User: What surface of this bacterial Rieske domain-containing protein does my antibody Fv cover?

Target: MAGFVPVLTTPELGPGEMREVHAHGRDLLLVNVGQTYYALDARCPDDGTNLAREGRLTGTVLLCPRDDSAFEVRTGERLAPAGRPPLGRYAIRVEENTIAVGPRLS

Starting Fv: VH: QVQLQQSGADLVRPGASVKLSCTASGFTSKYLPLHWVKQRPEQGLEWIGRIQIQKGETKYAPKFQDKATLTADTSSNTAYLQLSSLTSEDTAVYYCGRLGIRSSWGQGTTLTVSS VL: DIVMTQSQKLMSTSVGDRVSITCKASQIVGIRLAWYQQKPGQSPKPLIYLAFIRQTGVPDRFTGSGSGTDFTLTINNVQSDDLADYFCLQSHSDTYTFGAGTKLELK

A model of the two together, with the target as the first chain:
């Protein structure tokens, strides 16, 4: 798959789990929500907090523990505070239990 | 983990101005918005506005644009609410807080405007 | 301006009951909705944010639900300590607005 980098297999990331992965020269966050996988920037745009290591996932909401930043993981949208940057979101493909990360979508 | 300490109760005359303070402590983002809320006796909560302490950027509810002025001192991590041309309708408890997500509320400052 | 309507001003209940407090927004606010509890003479206490996430330390008998315009705070197994005023707050727009509140009291 052109432009897609294998990062994990599906058994390595169960429902509701998240994990830091490396793809395209970047550290990214991989999240499993309802058997759908999402890839996001691993670091909060505001203060660089590593959300893969320190974030808390509740449903589709990713919370930063150090401030009041919150993100919708399916889109990268910032839910709080208003007027601050979203997380970058990246394409995902799953083939034969291999999860691969593609180009930035937004 | 963020703690908010507000200035003490105040008794003032109609027509005066007053400046209330709210000091934040604890580890927070540089983009910490602090909100101000008014509550008159036995009444609901009214959002006054908020200030981004680091940049001094403000937003006000339309009702309070000509009554309230929000300022901040980044070195002391303190937000201020100035109320002008005081009337008896300004008698209330004033709260500062982080609102919306992982909220924190100050203890409130009672303002009494009495002739 | 987004108006937040809590249609029940006063609700009477008994210890052990299940109560539901509603809040309706005049415009879509997504999940940017919080619930607060306030007892006389005290600052508001946060309960729920982003429609369904409990603030740390809030008992799990408090649950939040809804999205868009219609929101519900549900209190299961009401305790005497839960008798208070309850307010919703929208944080979708740059100008936040509170609901007028719902008072929960004993029958």
């Amino acid at each position: 798959m052109a432009g897609f980098v294998p990062v994990l297999t599906t058994p390595e990331l169960g429902p509701g789990e998240m994990r830091e992965v490396h793809a395209h020269g970047r550290d990214l966050l991989l999240v499993n929500v309802g058997q759908t996988y999402y890839a996001l920037d691993a670091r909060c745009p505001d203060d660089g907090t590593n959300l893969a290591r320190e974030g808390r996932l509740t449903g589709t909401v990713l919370l930063c523990p150090r401030d009041d930043s919150a993100f919708e993981v399916r889109t990268g949208e910032r839910l709080a505070p208003a007027g601050r940057p979203p997380l970058g979101r990246y394409a995902i493909r799953v083939e034969e239990n291999t999860i691969a990360v593609g180009p930035r979508l937004s | 983990q963020v703690q908010l300490q507000q200035s003490g109760a105040d008794l003032v005359r109609p027509g005066a101005s007053v400046k209330l303070s709210c000091t934040a402590s604890g580890f927070t983002s540089k983009y910490l918005p602090l909100h101000w809320v008014k509550q008159r006796p036995e009444q609901g909560l009214e959002w006054i506005g908020r200030i981004q302490i680091q940049k001094g950027e403000t937003k006000y509810a339309p009702k309070f644009q000509d009554k309230a002025t929000l300022t901040a001192d980044t070195s002391s991590n303190t937000a201020y609410l100035q109320l002008s041309s005081l009337t008896s309708e300004d008698t209330a408890v004033y709260y500062c807080g982080r609102l919306g997500i992982r909220s924190s509320w100050g203890q409130g400052t009672t303002l009494t405007v009495s002739s | 301006d987004i108006v937040m309507t809590q249609s029940q001003k006063l609700m009477s209940t008994s210890v052990g009951d299940r109560v539901s407090i509603t809040c309706k927004a005049s415009q879509i606010v997504g999940i940017r909705l919080a619930w607060y509890q306030q007892k006389p003479g005290q600052s508001p206490k946060p309960l729920i944010y982003l429609a369904f996430i409990r603030q740390t330390g809030v008992p799990d008998r408090f649950t939040g639900s809804g999205s868009g315009t219609d929101f519900t705070l549900t209190i299961n197994n009401v305790q005497s300590d839960d008798l208070a005023d309850y307010f919703c707050l929208q944080s979708h727009s740059d100008t936040y607005t509170f609901g007028a509140g719902t008072k929960l009291e004993l029958k």

Model: It covers a strand patch around Thr58, Val61 and Leu63, the acidic loop residues Asp67 and Asp68, and a loop from Glu77 to Arg84. All structures and outcomes here are computed, not measured. H: and L: mark the heavy and light chains, unprefixed residues are the target's, and numbering is sequential along each chain. Each round is compared with the incumbent, the best design so far.

User: H:Arg102 hydrogen-bonds to the backbone of Cys64 and Asp67. Is H:R102Y an improvement or a regression?

Model: A large predicted regression. Tyrosine lies against Cys64, Pro65 and Asp67 but keeps only the Cys64 bond, and CDR-H1 loses contact with Asp67 and Arg84. This acidic loop probably prefers a flexible, positive hydrogen-bond donor.

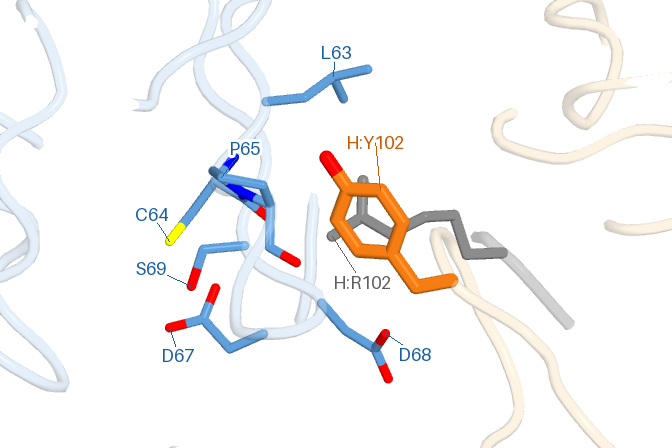
H:R102Y beside Cys64 and Asp67, with the old side chain gray, the new orange and target residues blue. Only one of the repeated predictions is pictured each time, with dashes for its possible hydrogen bonds; the description keeps to bonds found in a majority of the models.

User: L:Phe52 rests on Val61. How does L:F52Y change affinity?

Model: It is predicted to stay about the same, so the incumbent remains. Tyrosine meets Thr58 and bonds to its backbone, perhaps an even trade for the Val61 contact.

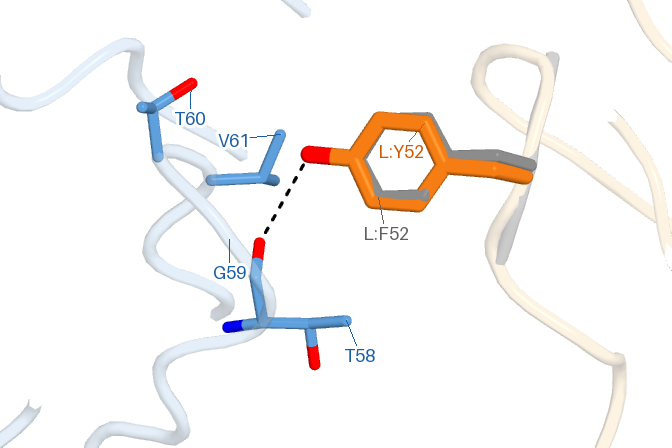
L:F52Y near Thr58 and Val61.

User: H:Pro33 has no consistent target contact. Is H:P33Y likely to reinforce the interaction?

Model: Yes, the prediction has it reinforced, making this the incumbent. Tyrosine reaches Pro81, and aromatic rings pack well against proline, which may explain the gain.

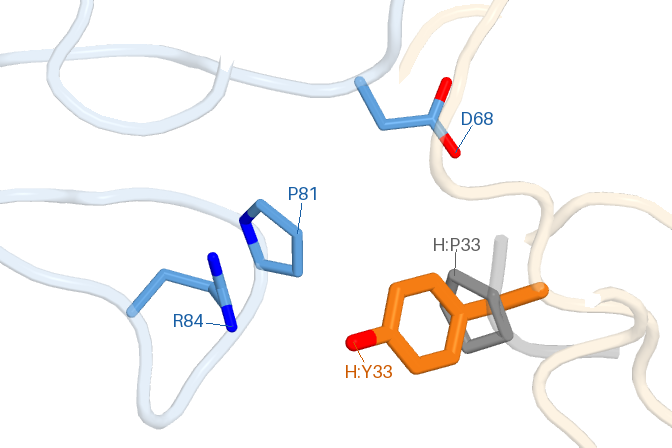
H:P33Y with Asp68, Pro81 and Arg84.

User: L:Phe52 now touches both Thr58 and Val61. Would L:F52Y make this binder better?

Model: Probably not; modelled binding looks unchanged, and phenylalanine stays. Tyrosine only skims Thr58 through Val61, so its hydroxyl seems to add little.

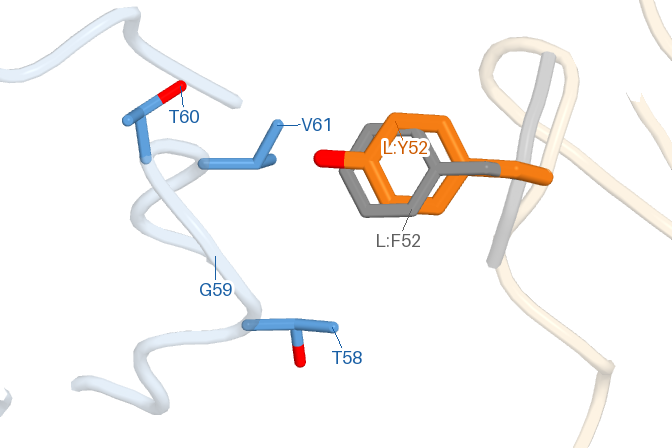
L:F52Y alongside Thr58 through Val61.

User: L:Asp94 grazes Ala82. Is L:D94N an improvement or a regression?

Model: Neither; it is predicted to perform on par and is not kept. Asparagine also grazes Ala82, suggesting this peripheral charge matters little.

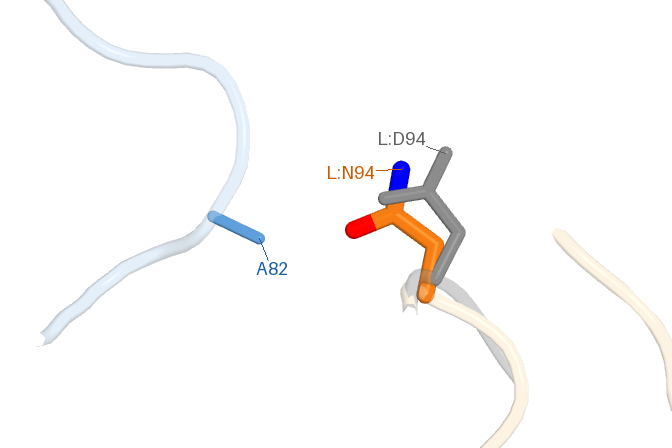
L:D94N near Ala82.

User: H:Lys30 brushes Asp46, and the framework residue L:Tyr49 sits against Leu63. How do H:K30H and L:Y49T together change affinity?

Model: They are expected to lower it. Histidine meets Asp47 and CDR-H3 gains contacts, but threonine loses Leu63 and L:Ile53 leaves Thr58. Poorer coverage of the strands could be responsible, though neither mutation is isolated.

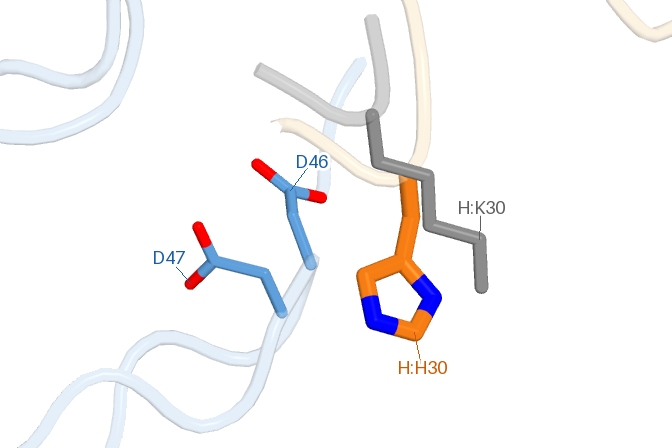
H:K30H beside Asp46 and Asp47.

User: H:Ile101 contacts Asp68 and Ala80. L:Arg32 forms a salt bridge with Glu77, bonds to the Arg78 backbone and lies against Leu79. Are H:I101V and L:R32I likely to reinforce the interaction?

Model: No, it is predicted to be severely undermined. The variant cannot be placed reliably, so its contacts are unknown. Isoleucine cannot replace arginine's polar interactions, a plausible cause, but this round cannot separate the mutations.

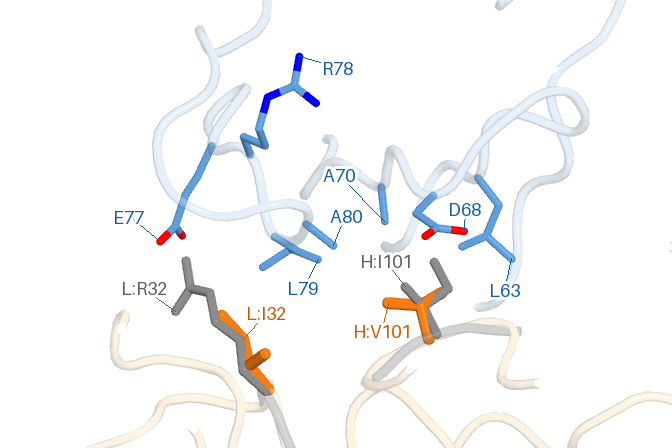
H:I101V and L:R32I laid onto the incumbent's pose, near Asp68, Glu77 and Leu79.

User: L:Tyr49 still covers Leu63. Would L:Y49L make the binder better?

Model: Probably not; computed binding looks worse. Leucine makes no lasting contact, although L:Ile53 picks up Leu63. Hydrophobicity alone seems insufficient without the ring's reach.

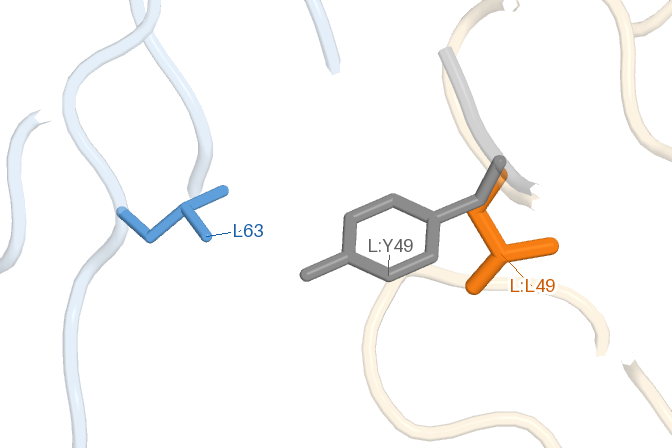
L:Y49L near Leu63.

User: H:Tyr31 touches Asp46 and Arg84, hydrogen-bonding to the latter, while L:Val29 has no stable contact. Is H:Y31S with L:V29I an improvement or a regression?

Model: A predicted improvement, and both join the incumbent. H:Ser31 only brushes Asp67, L:Ile29 stays off the target, and L:Phe52 loses Thr58. H:Ser29 gains a bond to the Arg66 backbone, so CDR-H1 may settle better, but the contacts do not clearly explain the gain.

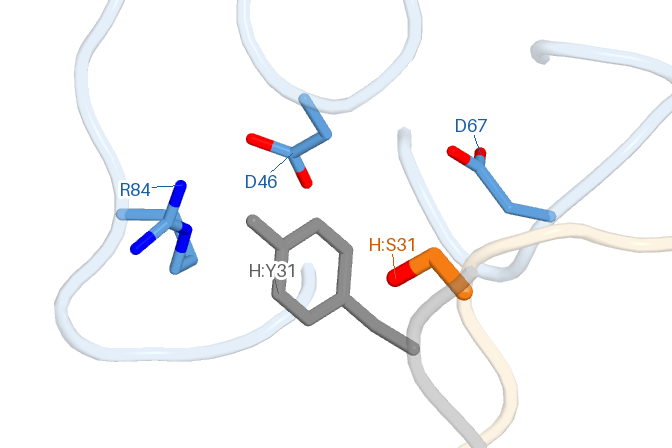
H:Y31S among Asp46, Asp67 and Arg84.

User: H:Tyr33 leans on Pro81, while L:Ile29 lacks a target partner. How do the reversions H:Y33P and L:I29V change affinity?

Model: They sharply lower predicted affinity. The Pro81 contact disappears, as does the bond from H:Ser29 to Arg66. That fits the earlier benefit of H:Tyr33, though L:Ile29 may contribute indirectly.

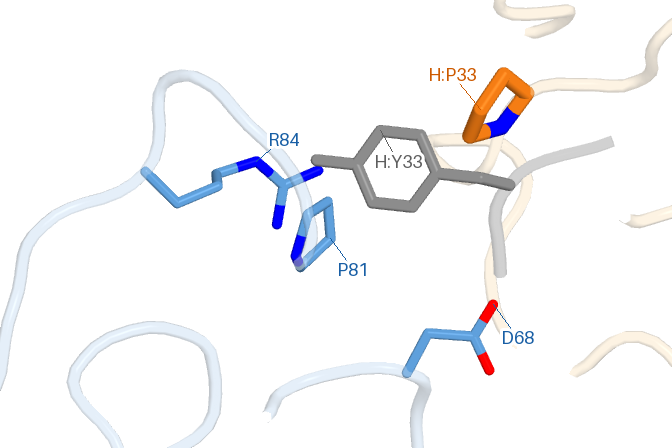
H:Y33P near Pro81 and Arg84.

User: H:Arg98 forms a salt bridge with Asp68, and L:Phe52 touches Val61. Are H:R98K and L:F52Y likely to reinforce the interaction?

Model: No, the prediction leaves it about as is, and neither is kept. Lysine preserves the salt bridge, while tyrosine skims Thr58 through Val61. Positive charge may be what counts opposite Asp68.

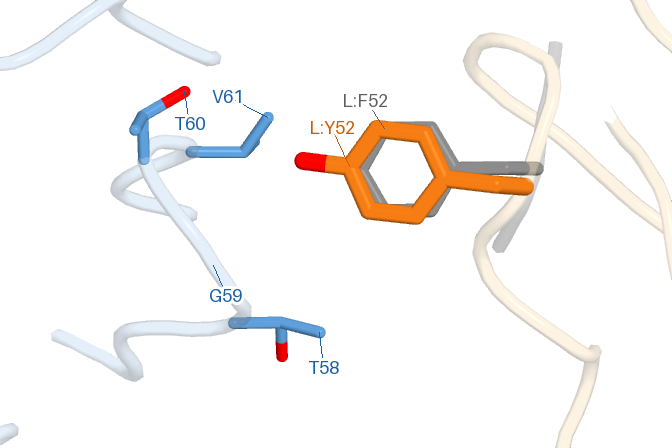
L:F52Y beside Thr58, Gly59, Thr60 and Val61.

User: L:Tyr96 lightly touches Ala82, with L:Phe52 still on Val61. Would L:F52Y plus L:Y96P make the binder better?

Model: Probably not; modelled binding looks worse. L:Tyr52 makes only glancing contact, and proline loses Ala82. Since L:F52Y alone is neutral in earlier rounds, suspicion falls on proline, which might distort CDR-L3.

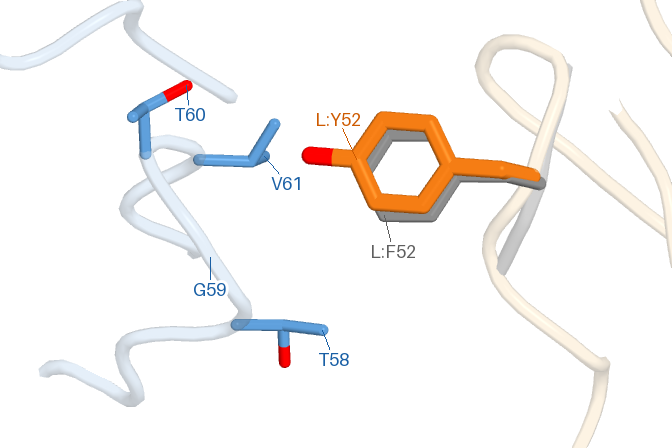
L:F52Y with the Thr58 to Val61 segment.

User: H:Tyr33 meets Pro81, and H:Arg102 bonds to the Asp67 backbone. Is H:Y33R with H:R102K an improvement or a regression?

Model: Neither; predicted binding is on par, so the incumbent stands. H:Arg33 still covers Pro81, H:Lys102 bonds to the Cys64 and Asp67 backbone, and H:Ser31 gains a bond to Asp67. Both replacements appear able to do their predecessors' jobs.

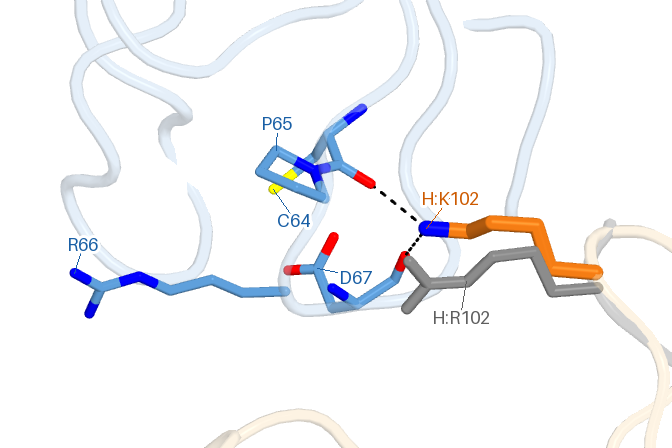
H:R102K beside Cys64 through Asp67.

User: H:Ser29 bonds to the Arg66 backbone, and H:Ile101 presses against Asp68. How do H:S29G and H:I101V change affinity?

Model: They are predicted to raise it, and both carry forward. Glycine just grazes Arg66, valine lightly touches Leu63, Asp68 and Ala80, and H:Lys30 gains contact with Asp47. Smaller residues may let the loops seat more comfortably, but neither earns the credit alone.

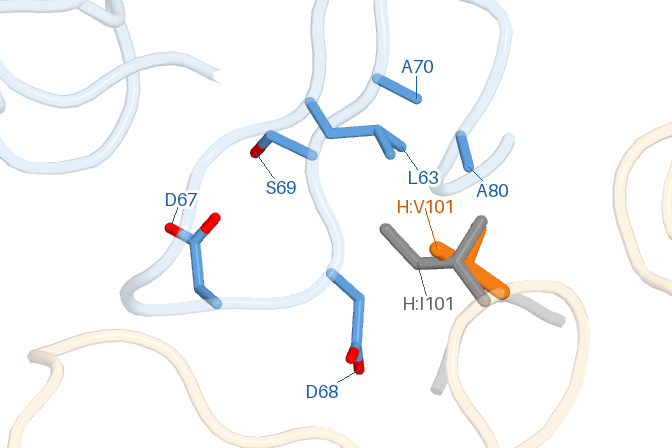
H:I101V among Leu63, Asp68 and Ala80.

User: L:Arg32 pairs with Glu77, bonds to the Arg78 and Leu79 backbone, and rests on Leu79. Is L:R32Y likely to reinforce the interaction?

Model: No, it is expected to be badly undermined, and no reliable bound arrangement emerges. Tyrosine, like isoleucine, lacks arginine's charge and multiple donors, which probably anchor this loop.

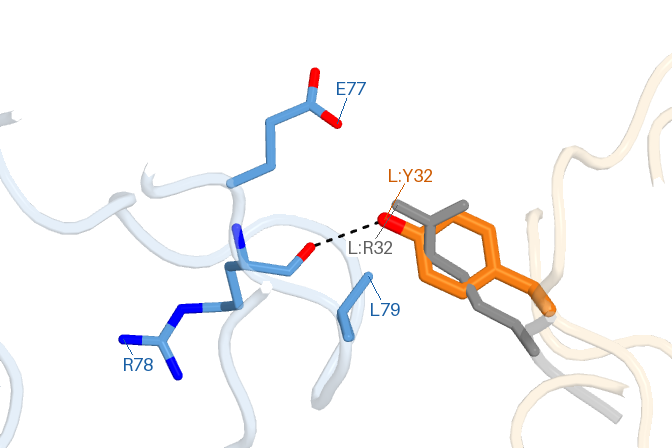
L:R32Y with Glu77, Arg78 and Leu79.

User: H:Tyr33 covers Pro81, and L:Tyr49 covers Leu63. Would H:Y33L plus L:Y49R make the binder better?

Model: Probably not; the prediction looks worse. Leucine retains Pro81, but arginine gives up Leu63 and approaches the positive Arg56, while L:Leu50 loses Leu79. Repulsion and lost packing are plausible causes, though H:Y33L could contribute.

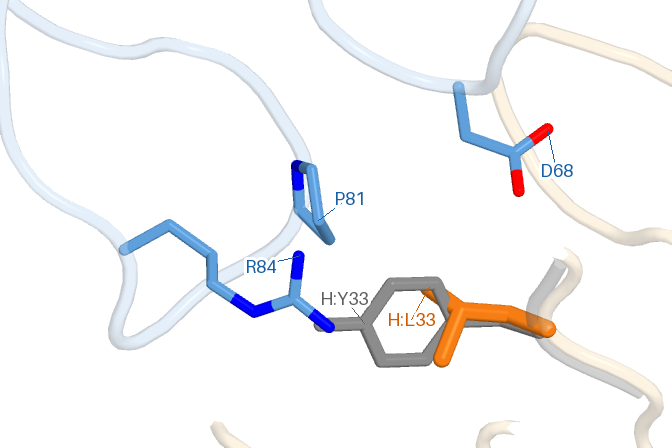
H:Y33L near Asp68 and Pro81.

User: H:Phe27 brushes Arg66 and Asp67, and L:Phe52 sits on Val61. Is H:F27S with L:F52Y an improvement or a regression?

Model: A predicted regression. Serine has no lasting contact, tyrosine only skims Thr58 through Val61, and H:Lys30 loses Asp47. Given the earlier neutrality of L:F52Y, H:Phe27 may be supporting the shape of CDR-H1.

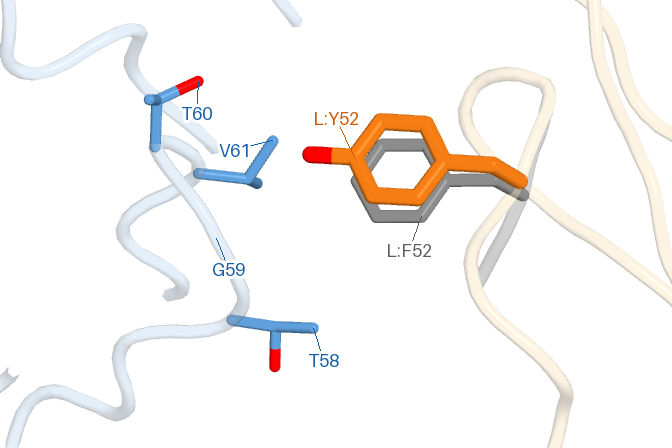
L:F52Y next to Thr58 and Val61.

User: Which design is best overall?

Model: The incumbent carrying H:S29G, H:Y31S, H:P33Y, H:I101V and L:V29I. It is predicted to bind far better than the start, with a confidently modelled interface.

Its sequence: VH: QVQLQQSGADLVRPGASVKLSCTASGFTGKSLYLHWVKQRPEQGLEWIGRIQIQKGETKYAPKFQDKATLTADTSSNTAYLQLSSLTSEDTAVYYCGRLGVRSSWGQGTTLTVSS VL: DIVMTQSQKLMSTSVGDRVSITCKASQIIGIRLAWYQQKPGQSPKPLIYLAFIRQTGVPDRFTGSGSGTDFTLTINNVQSDDLADYFCLQSHSDTYTFGAGTKLELK

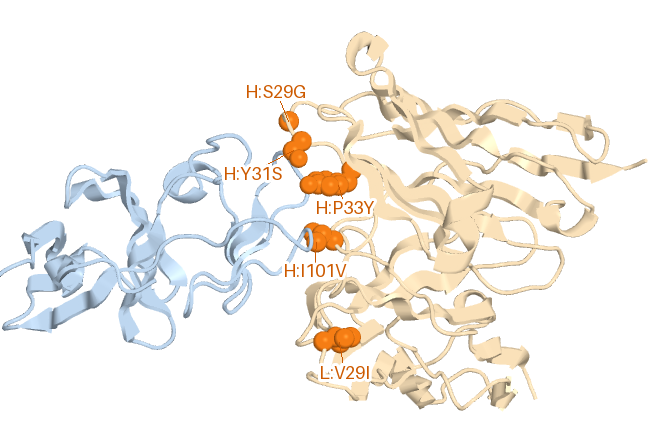
The whole final complex, target pale blue and binder pale orange, with side chains that differ from the start as orange spheres.

User: What does this target want from a binder?

Model: The predictions favor positive hydrogen-bond donors facing its acidic loops: L:Arg32 at Glu77 and the adjoining backbone, H:Arg98 at Asp68, and H:Arg102 at the Cys64 and Asp67 backbone. Lysine appears tolerated at either heavy-chain position, judging from paired mutations.

They also favor packing from L:Tyr49 on Leu63, L:Phe52 and L:Ile53 on Val61, and L:Ile31 and L:Leu50 on Leu79, plus a side chain long enough to reach Pro81, such as H:Tyr33. The smaller H:Gly29, H:Ser31 and H:Val101 do well in the combinations tried.

They argue against uncharged replacements for L:Arg32, tyrosine in place of H:Arg102, and shorter or positive replacements for L:Tyr49. Less certainly, they disfavor losing the H:Phe27 ring or replacing L:Tyr96 with proline.